# Nanobody replacements against a head-to-tail stopper

The target is a head-to-tail stopper protein from Micrococcales, possibly a single domain of it.

Target sequence: MGSMRHRGGETVTLHPLIDGAEDAHGNPIEEWGPDVERKKCAIEPRVHEVDTELGRSAVIYGFNVYDTFDSPVAEKDEMTVRGVRCKVDGEIARWLNPFTGQPKGSVITLKRVDG

The binder is a 126-residue nanobody with this starting sequence: QVQLVESGGGSVQAGGSLRLSCAASGNLDDVYVVGWFRQAPGKEREGVAALMLPIGSTYYADSVKGRFTVSLDNAKNTVYLQMNSLKPEDTALYYCAAATTFYLEGYLEEELYDYWGQGTQVTVSA

Predicted starting complex, target first:
Amino acid sequence: MGSMRHRGGETVTLHPLIDGAEDAHGNPIEEWGPDVERKKCAIEPRVHEVDTELGRSAVIYGFNVYDTFDSPVAEKDEMTVRGVRCKVDGEIARWLNPFTGQPKGSVITLKRVDG
Amino acid sequence: QVQLVESGGGSVQAGGSLRLSCAASGNLDDVYVVGWFRQAPGKEREGVAALMLPIGSTYYADSVKGRFTVSLDNAKNTVYLQMNSLKPEDTALYYCAAATTFYLEGYLEEELYDYWGQGTQVTVSA
């Protein structure tokens, strides 16, 4: 799976959501499993261009994370990228080469968590 | 090996449109980016547009933004460059290129690209 990885790559942190977690009384709760490191990921900032009096500027609102085709990240999970807590923004794309159909990686689209 | 064949070049009056085609063949398993480049006589080759295949993102040189559009027809293994509102400054030999190493930046820099077509001439008359 090295072809979707940046040379040298970055480590990002997966925060898995424990599905169906309940307290001792059976009430649903939000519980996070142990952190999982995803190594050798390629990272692309998601930016808005905004007009200013001096021209255009860029505002980072999230990241695209490029991981292996079989990445364990799920849509309800969160991730920390470059110190920024993010939530998965939409479905995780399993990238197939559009010419050949061969599995090549996954693209996890992330949006910063508010705050 | 990747082979790229450009077509669709020609002569057009300023303000006109042309669509270039880049037909891809060979071992396409590791193609991640398809780019369009151009070279005017006596000038360096410059990046014009690129399509990043993992998520379909497109990138354009400032000189062509809003006028040129890159797209893919995966049924035909063909990448198009739609060029609208053409100017004499767009006159050049246009190349299609393919990158087989994945990078997150530099999509308009020719050093990213491993395979190149022979080029198709676009001439825009004043």
């Amino acid at each position: 799976m090295g072809s979707m990885r940046h040379r040298g790559g970055e480590t990002v942190t997966l925060h898995p959501l424990i599905d169906g977690a309940e307290d001792a009384h059976g009430n649903p709760i939000e519980e996070w499993g142990p952190d999982v490191e995803r190594k050798k990921c390629a990272i692309e900032p998601r930016v808005h261009e905004v007009d200013t009096e001096l021209g255009r500027s860029a505002v980072i609102y999230g990241f695209n994370v490029y991981d292996t085709f079989d990445s364990p990240v799920a849509e309800k999970d969160e991730m920390t990228v470059r110190g920024v807590r993010c939530k998965v923004d939409g479905e995780i794309a399993r990238w197939l080469n559009p010419f050949t159909g061969q599995p090549k990686g996954s693209v996890i689209t992330l949006k910063r968590v508010d705050g | 090996q990747v082979q790229l064949v450009e077509s669709g070049g020609g002569s057009v009056q300023a303000g006109g449109s042309l669509r270039l085609s880049c037909a891809a063949s060979g071992n396409l398993d590791d193609v991640y980016v398809v780019g369009w480049f151009r070279q005017a006589p006596g000038k360096e080759r410059e990046g014009v547009a690129a399509l990043m295949l993992p998520i379909g993102s497109t990138y354009y040189a400032d000189s062509v933004k809003g006028r040129f559009t890159v797209s893919l027809d995966n049924a035909k293994n063909t990448v198009y460059l739609q060029m609208n509102s053409l100017k004499p400054e767009d006159t050049a030999l246009y190349y299609c290129a393919a990158a087989t190493t994945f990078y997150l930046e530099g999509y308009l820099e020719e050093e990213l690209y491993d395979y190149w077509g022979q080029g198709t001439q676009v001439t825009v008359s004043a």

The target's site combines strand residues Ala42, Ile43, Glu44, Tyr66, Ala93, Trp95, Lys104 and Val107 with loop residues Arg5, Asn97, Pro98, Phe99, Thr100 and Gln102. Numbering is sequential along each chain, without an antibody scheme.

All structures and binding effects come from modelling and evaluating interfaces, not from measurement. Each candidate is built on the running best and compared with it. Initially that is the starting design, which cannot be placed reliably on the target.

## Y32L

What happens when the binder's Tyr32, in CDR1, becomes leucine?

Prediction: Y32L is computed to be unfavorable. It removes an aromatic ring and its hydroxyl, but neither version has a dependable pose, so no contact explains the result.

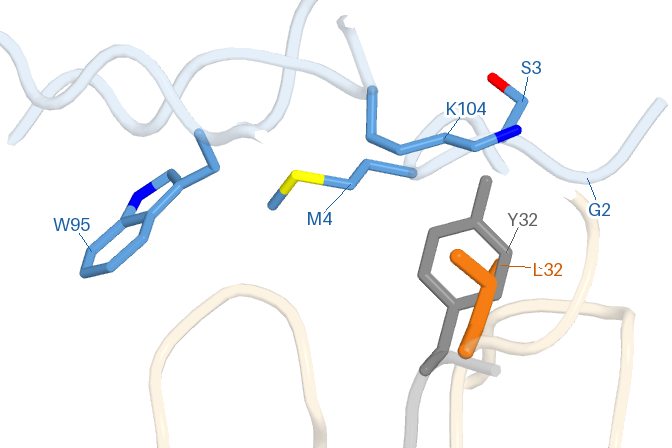
Y32L near the target's Met4, Trp95 and Lys104, with the old side chain gray, the new one orange and target residues blue. In every panel, a dashed line is a polar contact in that particular model; the text goes by what most predictions agree on, which may be fewer bonds.

## L28N and V31L

How does CDR1 fare with asparagine at 28 and leucine at 31?

Prediction: The pair is predicted to destabilize the complex. One position turns polar and the other grows, but placement stays uncertain and their effects cannot be separated.

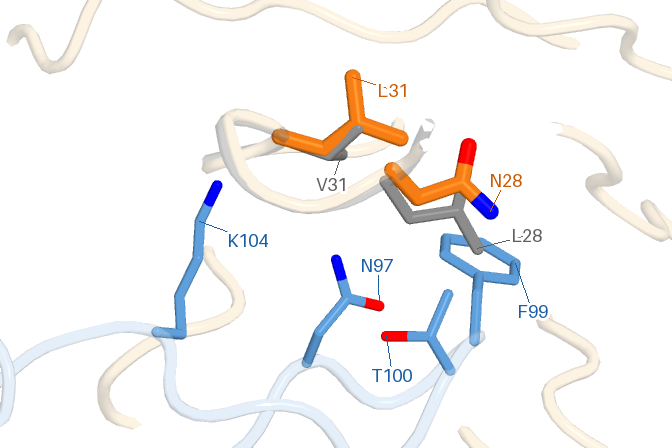
L28N and V31L with the target's Asn97, Phe99, Thr100 and Lys104, the old binder laid onto the new pose.

## D29L

What if CDR1's acidic Asp29 becomes leucine?

Prediction: Exchanging this charge for a hydrocarbon is computed to be unfavorable. The binding arrangement remains unresolved, leaving the cause open.

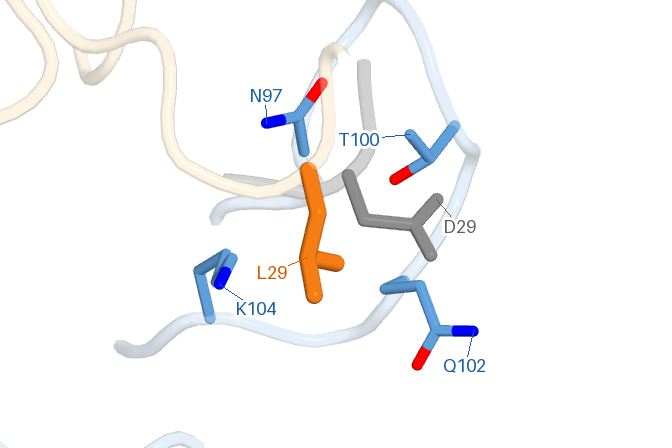
D29L with the target's Asn97, Thr100, Gln102 and Lys104.

## L28E

How does glutamate compare with CDR1's Leu28?

Prediction: The added negative charge is predicted to destabilize the complex. Both polar replacements here have lost, hinting at a hydrophobic preference, though no trustworthy pose supports that inference.

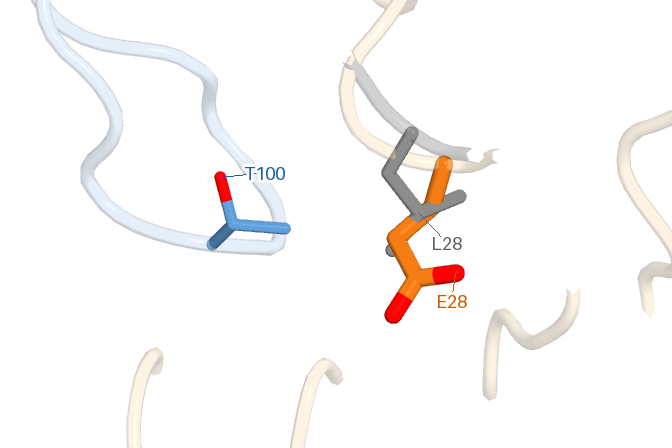
L28E with the target's Thr100, the old binder laid onto the new pose.

## D29Y and P54D

What follows from tyrosine at CDR1 position 29 and aspartate at CDR2 position 54?

Prediction: Together they are computed to be unfavorable. A negative charge moves between loops and a rigid proline goes, but the binder still has no clear placement. The starting design remains the running best.

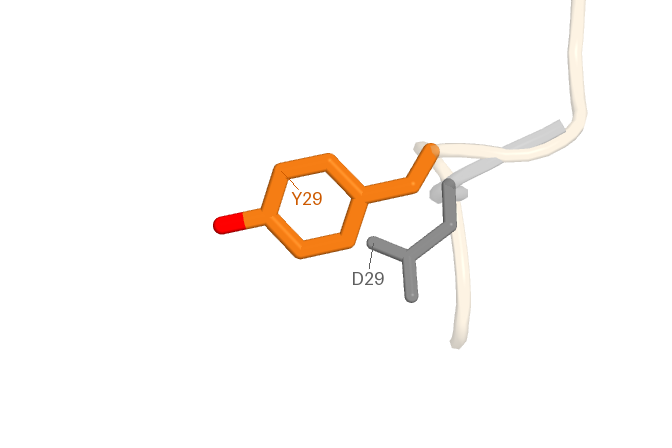
D29Y, with the old binder laid onto the new pose and no target residue close enough to draw.

## M52R and P54V

What do arginine at 52 and valine at 54 do in CDR2?

Prediction: These replacements are predicted to stabilize the complex, and both carry forward. A credible pose emerges where there was none. The binder's Arg52 forms a salt bridge with the target's Glu44 and hydrogen-bonds to Tyr66, while its Val54 rests against the target's Met4, Tyr66 and Trp95.

Arginine offers charge and hydrogen-bond donors that methionine lacks, and valine plausibly suits the aromatic surface. Neither can take the credit alone.

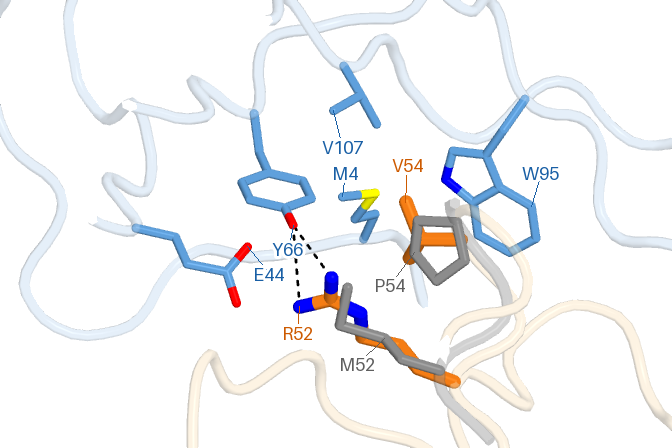
M52R and P54V with the target's Met4, Glu44, Tyr66, Trp95 and Val107.

## F102Y

What is the effect of adding a hydroxyl to the binder's Phe102 in CDR3?

Prediction: F102Y is computed to be unfavorable. Phenylalanine lies against the target's Met4, Arg5 and Tyr66, whereas with tyrosine the pose becomes unreliable. The hydroxyl may lack room or a polar partner.

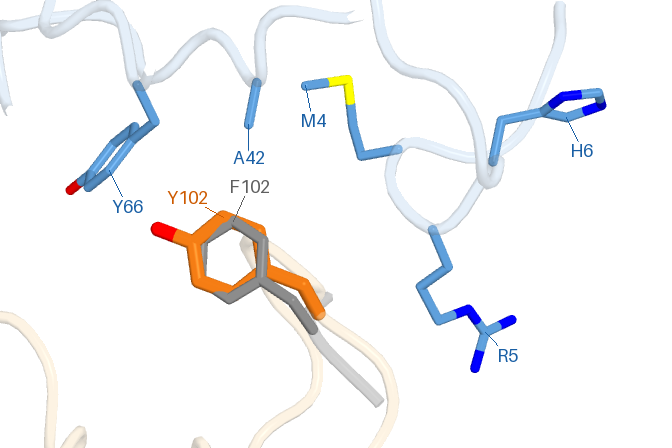
F102Y with the target's Met4, Arg5 and Tyr66.

## L53F

How does phenylalanine fare in place of CDR2's Leu53?

Prediction: L53F is computed to be favorable and joins the running best. Both side chains touch the target's Trp95, Pro98 and Phe99, but a flat ring probably fits these cyclic side chains better. The gain comes even though the binder's Tyr32 loses a hydrogen bond to the target's Ser3 backbone and its Val34 leaves the target's Phe99.

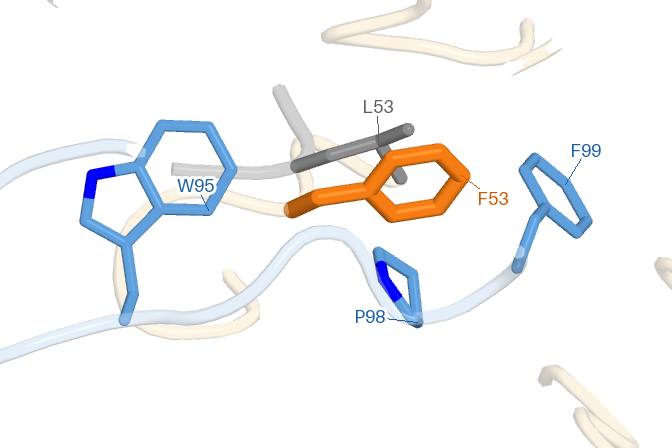
L53F with the target's Trp95, Pro98 and Phe99.

## Y107F

What happens when the binder's Tyr107, in CDR3, loses its hydroxyl?

Prediction: Y107F is predicted to stabilize the complex and is kept. Neither ring makes lasting contact with the target, but the binder's Val34 returns to the target's Phe99. The benefit may be indirect, perhaps through loop positioning.

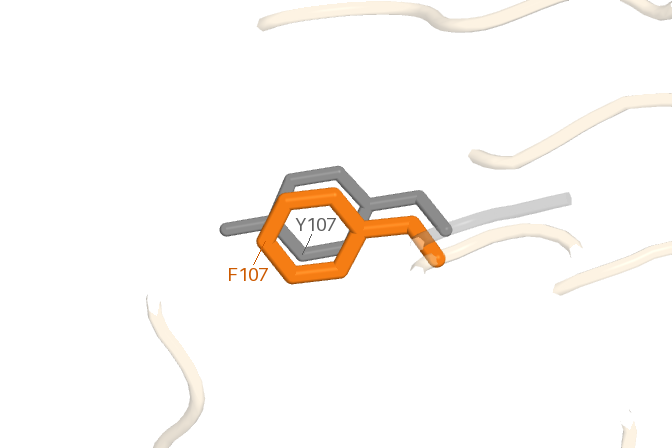
Y107F, with no target residue near enough to draw.

## D30Q and V54W

What comes of glutamine at CDR1 position 30 with tryptophan at CDR2 position 54?

Prediction: The combination is computed to be strongly unfavorable. The binder's Asp30 forms a salt bridge with the target's Lys104, which neutral glutamine only grazes. Tryptophan keeps valine's contacts with the target's Tyr66 and Trp95, reaches Lys104, Gly105 and Val107, and makes a backbone hydrogen bond to Trp95. The binder's Arg52 also regains its Glu44 salt bridge, which had lapsed.

However, the binder's Ala24 and Val34 come away from the target's Phe99, and its Tyr32 from Trp95. The lost charge pair, displacement by the bulky ring, or both could outweigh the additions.

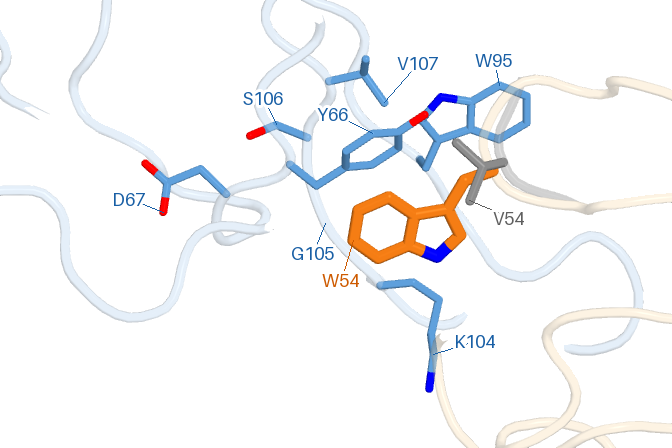
V54W with the target's Tyr66, Trp95, Lys104, Gly105 and Val107.

## F53Y

How does tyrosine compare with CDR2's Phe53?

Prediction: F53Y is predicted to destabilize the complex severely. Phenylalanine sits against the target's Trp95, Pro98 and Phe99, but the tyrosine variant cannot be placed with confidence. Burying a hydroxyl in this nonpolar patch is probably costly.

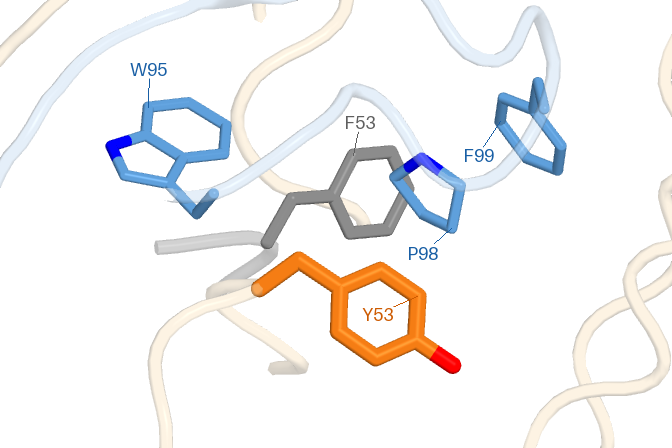
F53Y with the target's Trp95, Pro98 and Phe99, the variant laid onto the earlier design's pose.

## V34I and I55L

What results from isoleucine at CDR1 position 34 and leucine at CDR2 position 55?

Prediction: The pair is computed to be favorable, and both enter the running best. Position 34 still meets the target's Phe99 and position 55 its Val107, although the binder's Val31 loses touch with Phe99. An extra carbon at 34 or shifted branching at 55 may refine the fit, but neither is tested alone.

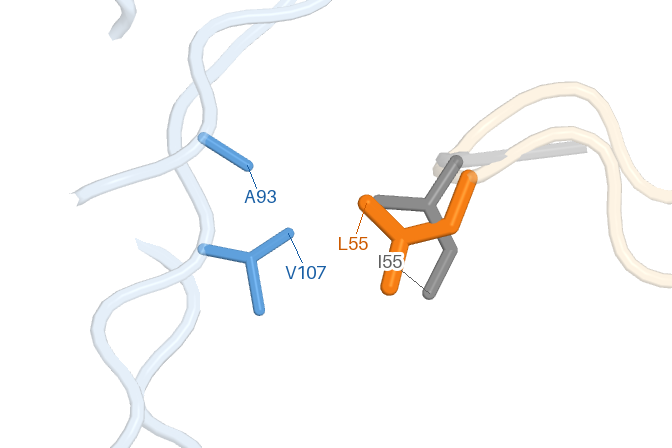
I55L with the target's Ala93 and Val107.

## Y103L

What if the binder's Tyr103, in CDR3, becomes leucine?

Prediction: Y103L is computed to be roughly neutral and is not adopted. Tyrosine leans on the target's Arg5, while leucine finds no consistent partner. New contacts, from the binder's Tyr32 to the target's Met4 and its Phe102 to the target's His6, may compensate.

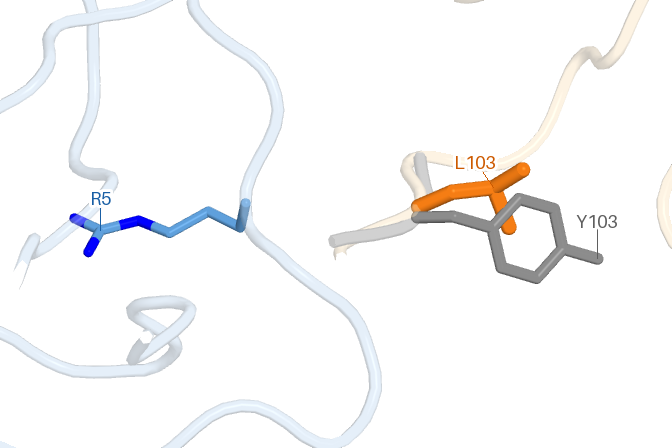
Y103L with the target's Arg5.

## L104H

How does histidine fare in place of the binder's Leu104 in CDR3?

Prediction: This replacement is predicted to destabilize the complex. Leucine covers the target's Ala42, Glu44 and Tyr66, and histidine loses Ala42. The binder's Arg52 gains packing on Tyr66, but its Tyr32 and Leu55 part from the target's Lys104 and Val107, respectively. A polar ring seems to fit here less well than a branched hydrocarbon.

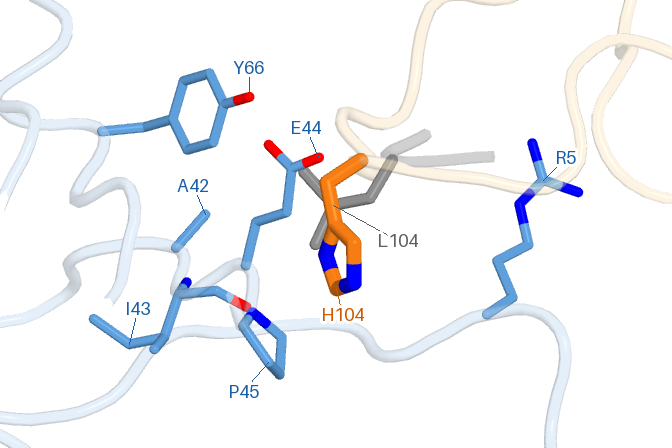
L104H with the target's Ala42, Glu44 and Tyr66.

## R52V

What is the effect of valine at CDR2's Arg52?

Prediction: R52V is computed to be highly unfavorable. Arginine hydrogen-bonds to the target's Tyr66, whereas short, nonpolar valine holds no stable contact. Renewed contact between the binder's Val31 and the target's Phe99 does not make up for it. This single replacement suggests that arginine's reach and polar tip matter in their own right.

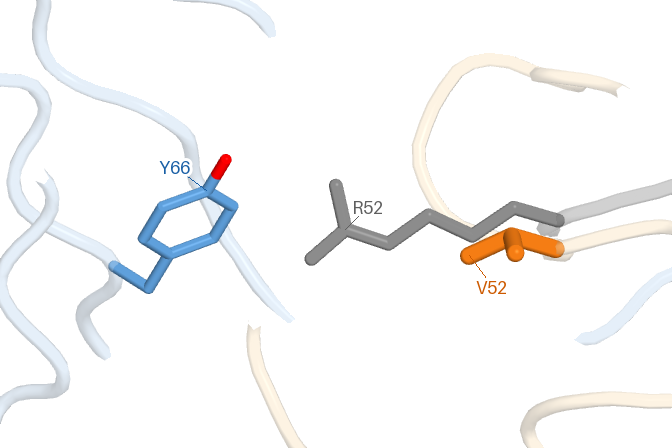
R52V with the target's Tyr66.

## F53W

How does tryptophan compare with CDR2's Phe53?

Prediction: F53W is predicted to destabilize the complex. Tryptophan retains the target's Trp95, Pro98 and Phe99 and adds Asn97, so the contacts alone do not explain the loss. Its size or polar ring nitrogen may suit the patch less well than phenylalanine's plain ring.

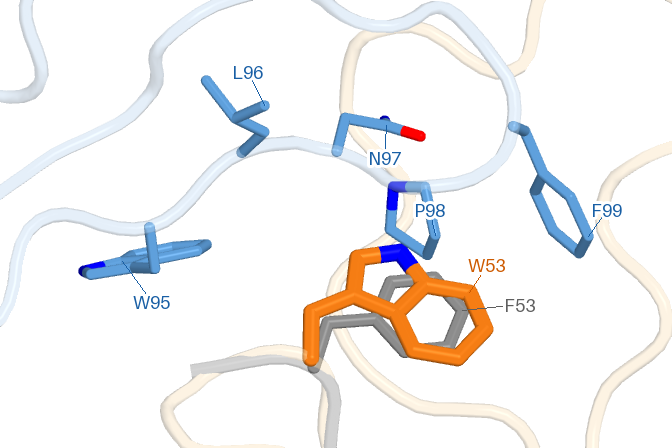
F53W with the target's Trp95, Asn97, Pro98 and Phe99.

## The resulting design

The overall best carries V34I, M52R, L53F, P54V, I55L and Y107F. It is computed to be far more favorable than the start, with moderate confidence in its interface.

Final sequence: QVQLVESGGGSVQAGGSLRLSCAASGNLDDVYVIGWFRQAPGKEREGVAALRFVLGSTYYADSVKGRFTVSLDNAKNTVYLQMNSLKPEDTALYYCAAATTFYLEGFLEEELYDYWGQGTQVTVSA

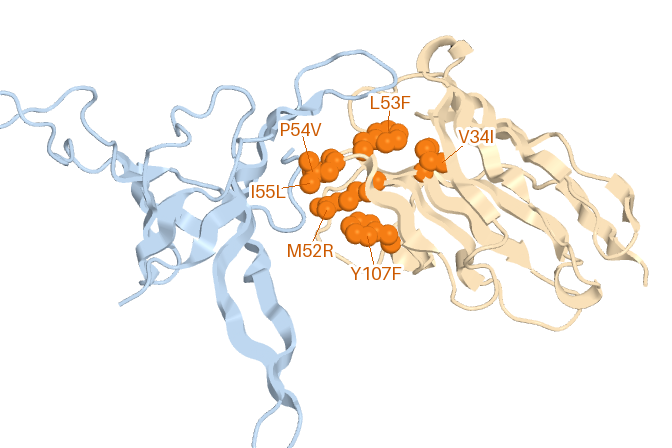
The final complex, with the target pale blue, the binder pale orange and side chains that differ from the start as orange spheres.

## What does this target want from a binder?

The predictions favor nonpolar cover for the target's Trp95, Pro98 and Phe99. Phenylalanine at binder position 53 outperforms leucine, tyrosine and tryptophan there. The binder's Leu28, Ile34 and framework residues Ala24, Leu72 and Asn77 also gather around Phe99, while its Val54 spans the target's Tyr66 and Trp95 and its Leu55 meets Val107.

Around the target's Tyr66, they favor a long hydrogen-bond donor, the binder's Arg52, alongside its hydrophobic Phe102 and Leu104. In the model, the binder's acidic Asp30 and Glu105 pair with the target's Lys104 and Arg5, respectively, though neither is tested alone. Its Leu28 and Asp29 add backbone hydrogen bonds to the target's Asn97.

The predictions argue against hydroxyl-bearing rings at binder positions 53 and 102, a short nonpolar residue at 52, histidine at 104, and tryptophan at 54 combined with loss of the charge at 30. On this surface, a matching shape and polarity appear to count for more than extra bulk.